# Designing a nanobody against Francisella cytidine deaminase

The target is cytidine deaminase from Francisella: MTQKQDQQLIEYAKEAFNNAYAPFSGFKVGAALLMKDGNIINSANIETSILGLSVCAERNAIFYAYSQGYRKDDIVKIAVVADTEKAISPCGACRQIMSEHLNLDCPIILTNMSDTDRLDTNTKELLPYIFSL

The starting nanobody, numbered sequentially along its chain: EVQLVESGGGLVQPGGSLRLSCAASGRTFSKYAVGWFRQAPGKGRELVASIHPGGDLTYYPDSVEGRFTISRDNAKRMVYLQMNSLRAEDTAVYYCAATLPGTGSPRTYYWGQGTQVTVSS

This is the structural model for those sequences.
Amino acid sequence: MTQKQDQQLIEYAKEAFNNAYAPFSGFKVGAALLMKDGNIINSANIETSILGLSVCAERNAIFYAYSQGYRKDDIVKIAVVADTEKAISPCGACRQIMSEHLNLDCPIILTNMSDTDRLDTNTKELLPYIFSL
Amino acid sequence: EVQLVESGGGLVQPGGSLRLSCAASGRTFSKYAVGWFRQAPGKGRELVASIHPGGDLTYYPDSVEGRFTISRDNAKRMVYLQMNSLRAEDTAVYYCAATLPGTGSPRTYYWGQGTQVTVSS
Repeated sequence: MTQKQDQQLIEYAKEAFNNAYAPFSGFKVGAALLMKDGNIINSANIETSILGLSVCAERNAIFYAYSQGYRKDDIVKIAVVADTEKAISPCGACRQIMSEHLNLDCPIILTNMSDTDRLDTNTKELLPYIFSL
Repeated sequence: EVQLVESGGGLVQPGGSLRLSCAASGRTFSKYAVGWFRQAPGKGRELVASIHPGGDLTYYPDSVEGRFTISRDNAKRMVYLQMNSLRAEDTAVYYCAATLPGTGSPRTYYWGQGTQVTVSS
């Protein structure tokens, strides 16, 4: 993908960010997936008062893609954004979800709403020495 | 439901170019992602390009990246595949296919009838 296409995927993640429901933490995250068939799936984090039941943006998007019949080989790239000074750093639970449901070489763009900081990484780099059953 | 008809296939020399067209019918065409697939004799269908409904995001496998370009005109209900620097291994029947997100599993694809592309050395 080109830098222009990367920015377009980031803008879809920002669109999802605006729909985040984070009344407990105030921390909003958006994520967007580009599928090989040309579809975009984007989602935001959704919180509930029982924090262990909250769903991060990455998991929400990936699980929705799976519910639509997509699998890891169908996912070209993911972008994740938050309203932060530095590029967002996914939590360990979100990294585990990505490690299980994305190809190890799947490109991951981590950035912010202001486009002032960005990390281009992949699934393997984001969670080395993964737990697997 | 959408119906798709491919055209623009033919015989071309190696290094040449062809432009394939996919004409769609149906009032919701702009909601569909569209892909071009190819199938050589004795092989399975292979995705060679895809485009998001809005036309703003595309995907190409490494085998054609830099040589093939997909585009769409939603007002005319058309999708195009510009194929440059053609090689003998590009010889195949080319199909356009459309899909609508959220249609369940397995995903529903609407296929055209195909157009033959032959790159002769």

The structures and outcomes here are all computed rather than measured, so read every effect on binding as a prediction.

## The loops facing target Gly38 and Asn39

Trial 1 makes A33Q/S50T. Binder Ala33 in CDR1 rests against target Gly38 and Asn39, while Ser50 in CDR2 touches target Asp37 and hydrogen-bonds to the backbone of Lys36 and Gly38. The variant scores below the starting design, which remains the parent. It has no reliable pose. Both replacements are bulkier and may crowd this close approach, though their effects cannot be separated.

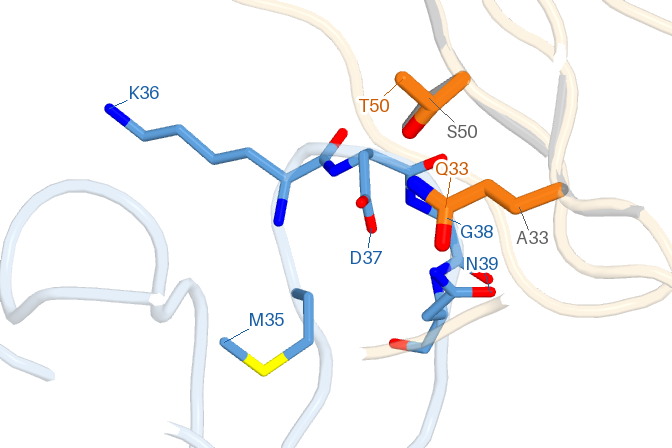
A33Q/S50T laid onto the parent's pose near target Lys36 to Asn39, with old side chains gray, new ones orange and target residues blue. These views use one predicted model apiece and draw its polar contacts as dashes; only those that persist from model to model count as bonds in the text.

Trial 2 makes P101L in CDR3, where the proline lies against target Asn39. It scores below the parent, and its placement is uncertain. Proline restricts the backbone, and this version of the loop may depend on that restraint.

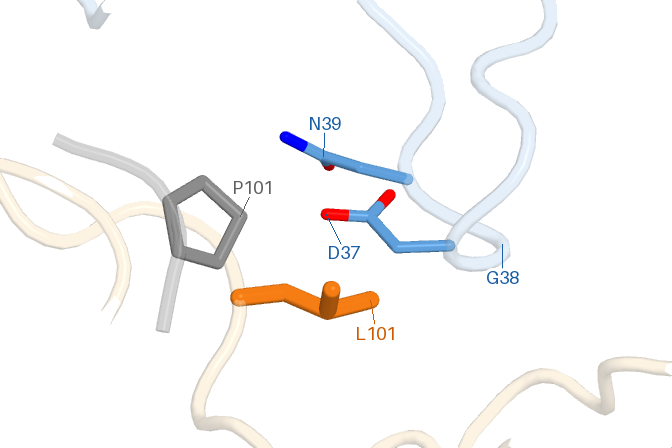
P101L beside target Asp37, Gly38 and Asn39.

Trial 3 changes CDR2 with S50V/P53I/D56Y. Ser50 bonds to the target backbone, Pro53 grazes target Gly38 and Asn39, and Asp56 touches and hydrogen-bonds to target Tyr12. The combination scores below the parent, with no dependable pose. Valine has no hydroxyl to make Ser50's bonds, a plausible cost, but the other changes could also contribute.

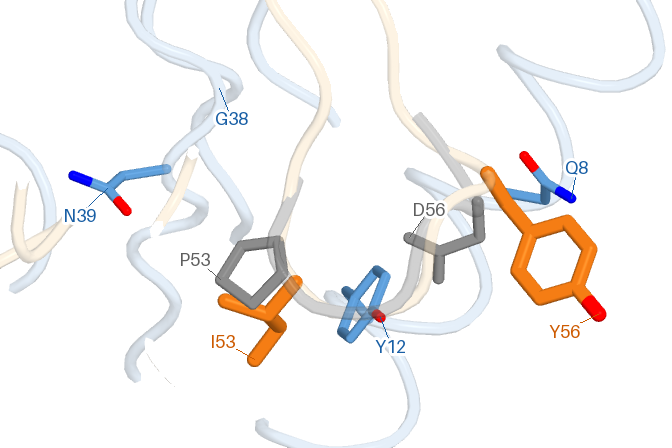
D56Y and P53I laid onto the parent's pose near target Gln8, Tyr12, Gly38 and Asn39.

## Around target Tyr12 and Gln68

Trial 4 pairs H52N/G104P. His52 in CDR2 sits against target Tyr12, Gly38, Asn39 and Ile40, and Gly104 in CDR3 just reaches target Gln68. The pair scores below the parent. No trustworthy pose emerges to show which change is responsible.

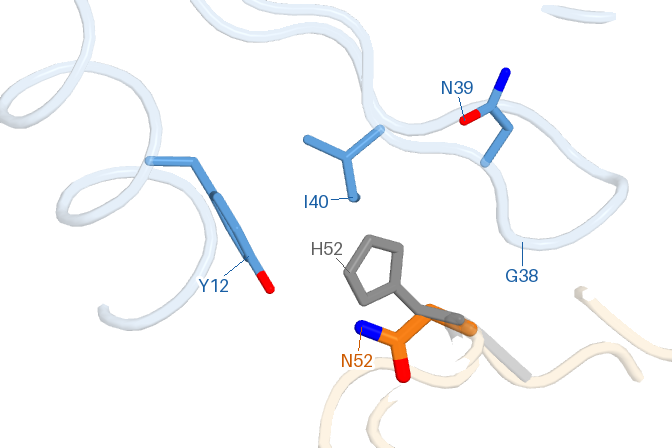
H52N among target Tyr12, Gly38, Asn39 and Ile40.

Trial 5 makes H52N alone, replacing the same ring between target Tyr12 and Ile40. This scores above the parent and is carried forward. Asn52 hydrogen-bonds to Tyr12 and still touches Ile40. Binder Tyr109 gains a hydrogen bond to target Asp37, while Asp56 stops packing against Tyr12. A compact amide seems to suit the tyrosine better than the ring does. The comparison also points to G104P as the liability in trial 4, perhaps because proline forbids a backbone shape that CDR3 needs.

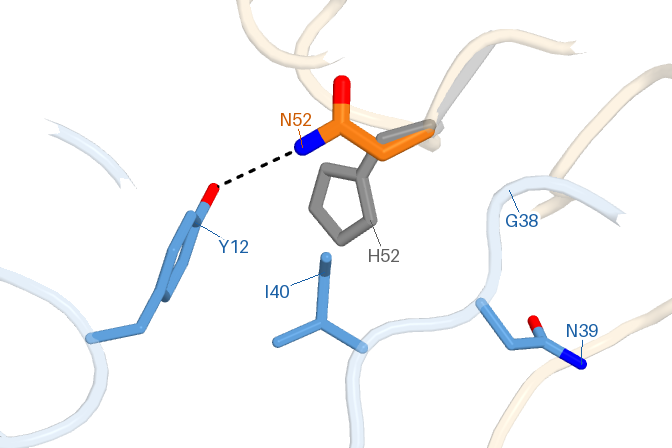
H52N with target Tyr12, Gly38, Asn39 and Ile40.

Trial 6 makes S105G in CDR3, removing a hydroxyl that bonds to the backbone of target Ser67. The result scores above the parent and replaces it. Gly105 hydrogen-bonds through its own backbone to target Gln68, and binder Arg107 gains a bond to the Gln68 backbone. Glycine's flexibility probably lets the loop settle against this helix end.

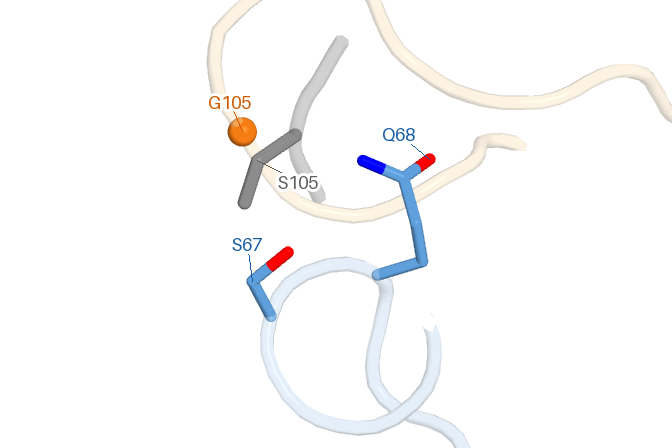
S105G next to target Ser67 and Gln68.

Trial 7 lengthens a CDR2 acid with D56E. Asp56 touches target Gln8 and hydrogen-bonds to Tyr12. The variant scores about level with the parent and is not kept. Glu56 preserves both interactions, although binder Thr58 loses its backbone bond to target Gln5. The extra reach appears to offer nothing.

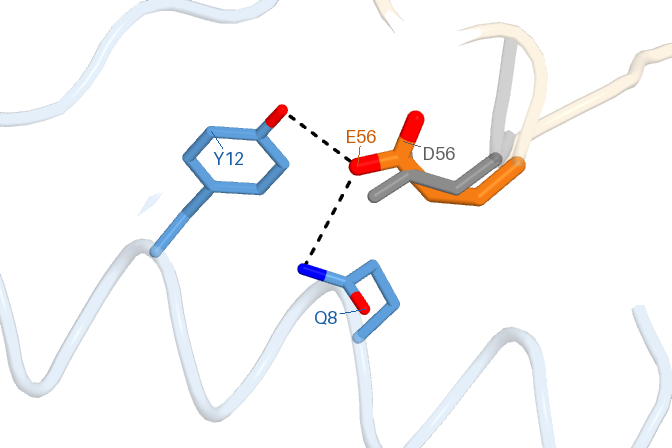
D56E beside target Gln8 and Tyr12.

## Target Asp37 and the nearby helix

Trial 8 makes Y109W in CDR3, where the tyrosine lies against target Asp37 and hydrogen-bonds to it. Tryptophan scores far below the parent, and the complex cannot be modelled with confidence. The larger ring lacks the hydroxyl and may not fit the space beside the aspartate.

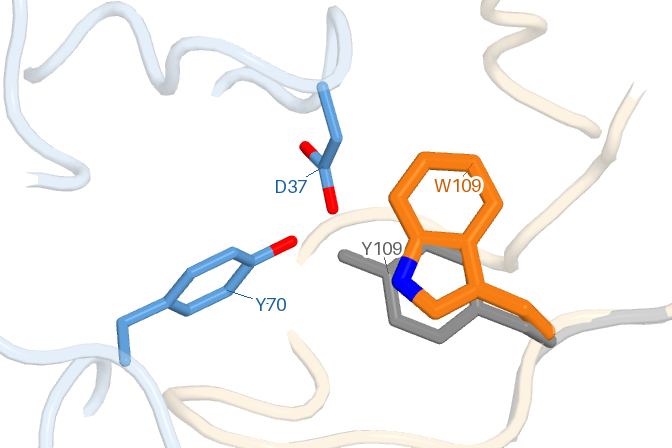
Y109W laid onto the parent's pose near target Asp37 and Tyr70.

Trial 9 makes S50D/I51L in CDR2. Ser50 bonds to the backbone of target Lys36 and Gly38 beside Asp37, whereas Ile51 only brushes Gly38. The pair scores far below the parent and yields no reliable pose. Placing an acid next to Asp37 is the likelier problem, though this trial does not isolate it.

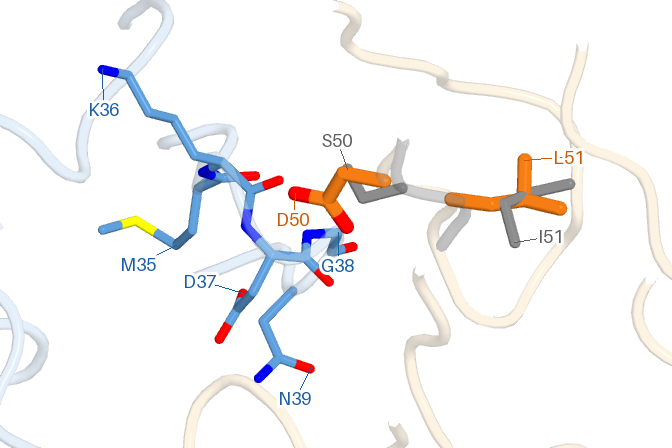
S50D/I51L laid onto the parent's pose along target Met35 to Asn39.

Trial 10 makes P53S/G54R in CDR2. Pro53 skims target Gly38, and Gly54 has no consistent contact. Together the changes score above the parent, and both are kept. Arg54 lies against target Tyr12 and forms a salt bridge with Glu15, while Ser53 makes no lasting contact. Binder Thr99 gains contact with target Asp37, and Leu57 loses contact with target Leu34. Reaching an unused negative charge is an appealing explanation, but the serine may also help by loosening the loop.

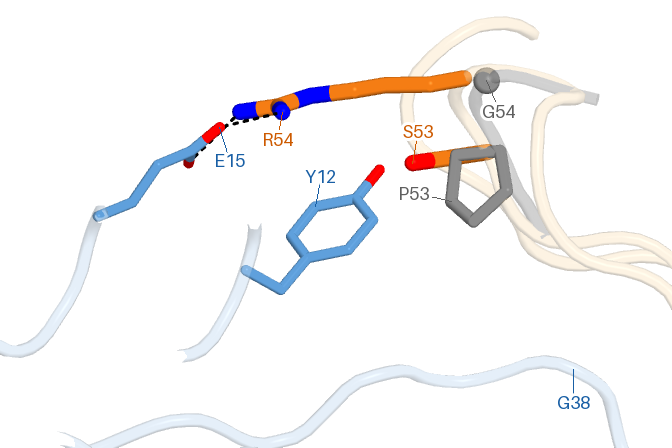
P53S/G54R near target Tyr12, Glu15 and Gly38.

Trial 11 makes S50D by itself, replacing the hydroxyl that bonds to the backbone on either side of target Asp37. It scores far below the parent, again without a credible pose, so this change needs no help from I51L to do harm. A carboxylate probably repels Asp37 and cannot donate hydrogen bonds as serine does.

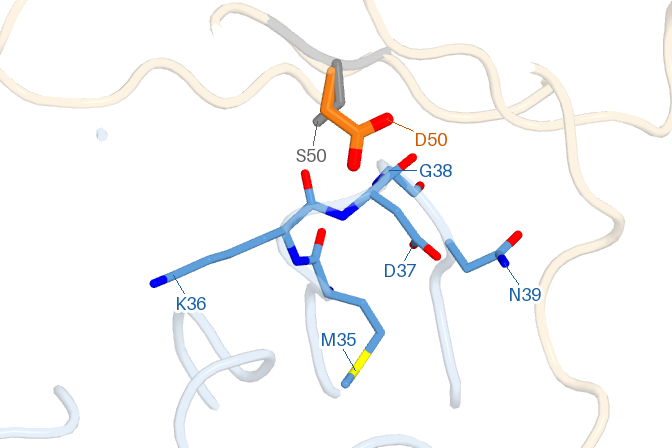
S50D laid onto the parent's pose along target Met35 to Asn39.

## The edges of CDR2 and CDR3

Trial 12 makes P106E in CDR3, where the proline lightly touches target Ser67 and Gln68. The design scores about the same as the parent, which stays. Glu106 rests on Gln68, and binder Pro101 gains contact with target Tyr64 and Gln68. These additions bring no predicted benefit, and the new charge finds no salt-bridge partner.

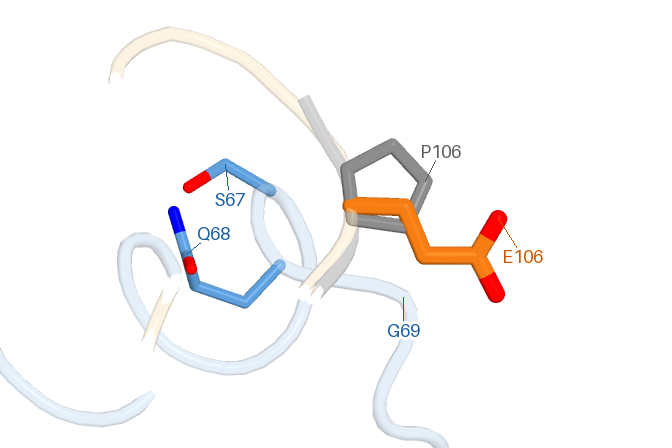
P106E beside target Ser67, Gln68 and Gly69.

Trial 13 makes T58S in CDR2. Thr58 hydrogen-bonds to target Gln5 through both backbone and side chain. Serine scores on a par with the parent and is not adopted. It keeps those bonds, suggesting that the methyl group is dispensable. Elsewhere, binder Pro101 gains contact with target Gln68, and Arg107 loses its bond to that residue's backbone.

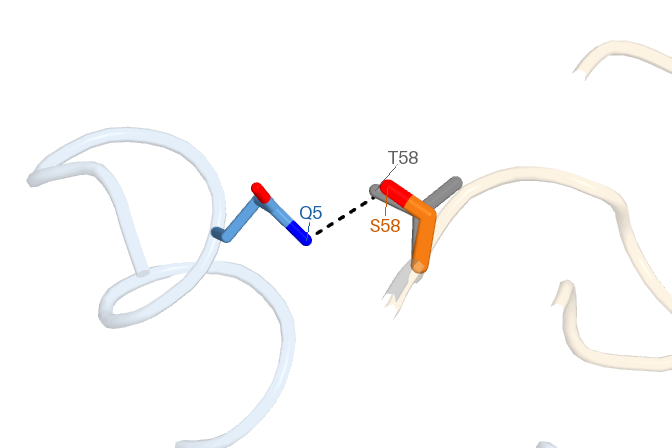
T58S next to target Gln5.

Trial 14 combines I51L/D56S/Y109R. Ile51 grazes target Gly38, Asp56 touches Gln8 and Tyr12 and bonds to the latter, and Tyr109 bonds to Asp37. The combination scores below the parent. Leu51 still grazes Gly38, Ser56 retains only Gln8, and Arg109 forms a salt bridge with Asp37. Binder Arg54 gains a bond to Tyr12, while Thr58 loses its backbone bond to Gln5. The new salt bridge apparently fails to offset the losses, but no single change can be blamed.

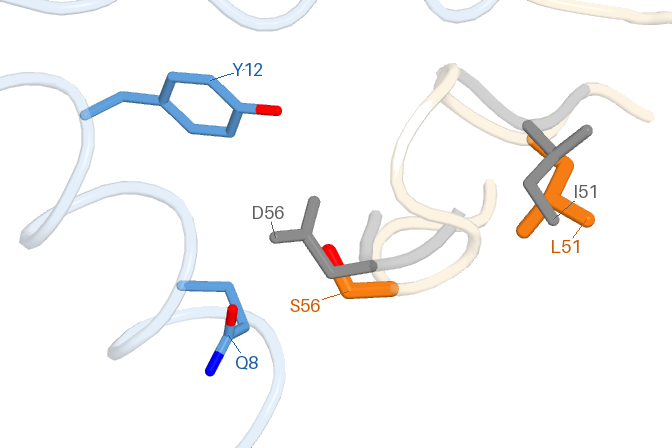
D56S and I51L, with target Gln8 and Tyr12.

Trial 15 makes I51Q, at a CDR2 residue that scarcely reaches target Gly38. It scores roughly even with the parent and is left behind. Glutamine makes the same faint contact, so this side chain seems to contribute little to the interface.

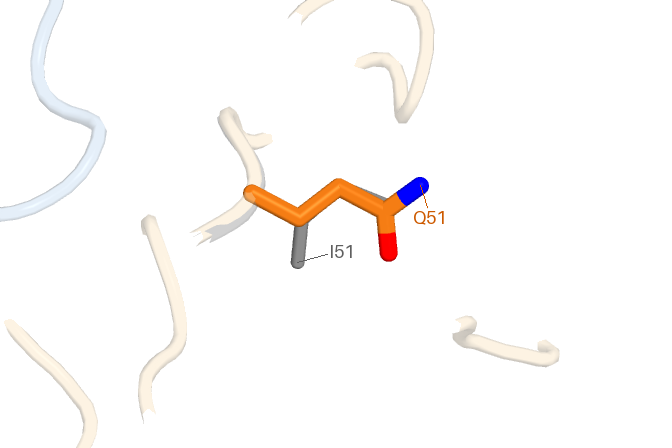
I51Q, with no target residue close enough to be drawn.

Trial 16 makes L57I/P101L/T108I. Leu57 in CDR2 lies against target Gln5, Gln8, Leu9, Tyr12 and Ile40. In CDR3, Pro101 brushes target Asn39, Tyr64 and Gln68, and Thr108 has no persistent contact. This variant scores above the parent and takes its place.

Ile57 sits against target Gln8, Leu9, Tyr12 and Leu34, Leu101 fits among Asn39, Ile41, Gln68 and Tyr70, and Ile108 makes no steady contact. New hydrogen bonds join binder Arg54 to Tyr12, Thr99 to Asn39, and the Arg107 backbone to Gln68. Binder Asp56 lets go of Tyr12, and Thr58 loses its backbone bond to Gln5. Fuller hydrophobic packing may explain the gain, though no change is isolated. Since P101L alone scores below its parent in trial 2, its effect may depend on the earlier changes or on its companions here.

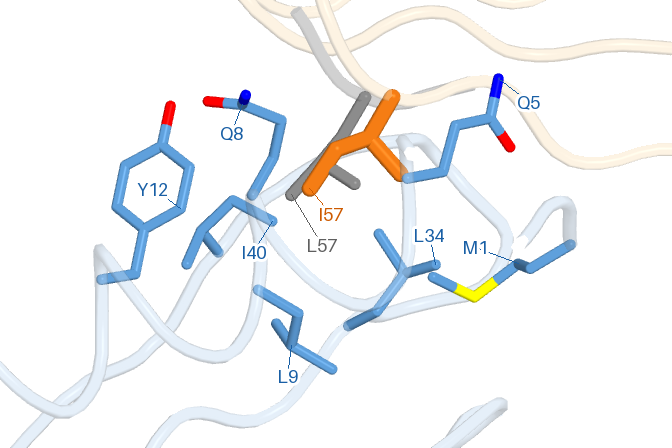
L57I among target Gln5, Gln8, Leu9, Tyr12, Leu34 and Ile40.

Trial 17 makes S50D/Y109N. Both original residues touch target Asp37, with Ser50 bonding to the flanking backbone and Tyr109 to the acid itself. The pair scores far below the parent and has no reliable pose. S50D could account for that alone, so little is learned about asparagine at 109.

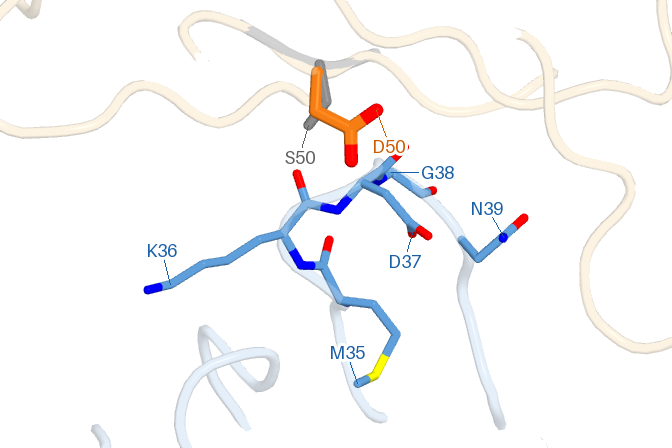
S50D laid onto the parent's pose near target Lys36, Asp37 and Gly38.

## What the target favors

The best design comes from trial 16 and carries H52N/P53S/G54R/L57I/P101L/S105G/T108I. It scores far above the starting design, with a confidently predicted interface.

Its sequence is: EVQLVESGGGLVQPGGSLRLSCAASGRTFSKYAVGWFRQAPGKGRELVASINSRGDITYYPDSVEGRFTISRDNAKRMVYLQMNSLRAEDTAVYYCAATLLGTGGPRIYYWGQGTQVTVSS

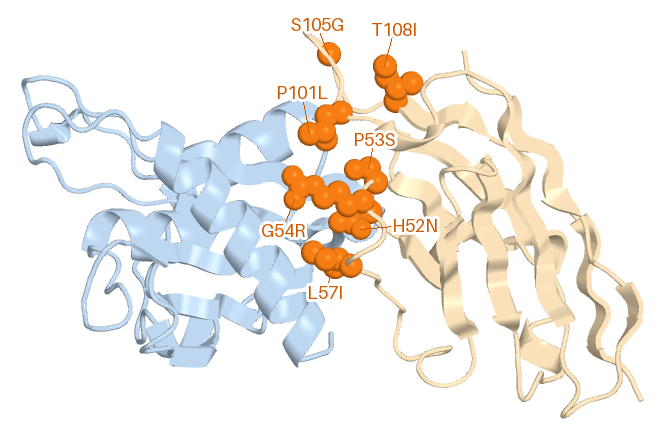
The final complex, with the target pale blue, the binder pale orange and side chains that differ from the start shown as orange spheres.

At the target's Lys36 to Asn39 stretch, the predictions favor a small hydroxyl at binder position 50, with Ala33 close by. Target Asp37 pairs with binder Arg107 and Tyr109 and touches Thr99, while binder Leu47 and Tyr59 cover Lys36.

Along the target's first helix, they favor a compact amide at binder position 52 for Tyr12 and a branched hydrophobic residue at 57. The best design also has arginine at 54 reaching Glu15 and a hydroxyl at 58 for Gln5. Around target Gln68, they favor glycine at 105, with the binder backbone at 102, 105 and 107 supplying hydrogen bonds. Leucine at 101 fits against target Ile41 and Tyr70, but has support only in combination.

The predictions argue most strongly against aspartate at binder position 50 and tryptophan at 109, and also against proline at 104. The single changes tried at 51, 56, 58 and 106 make little predicted difference to binding.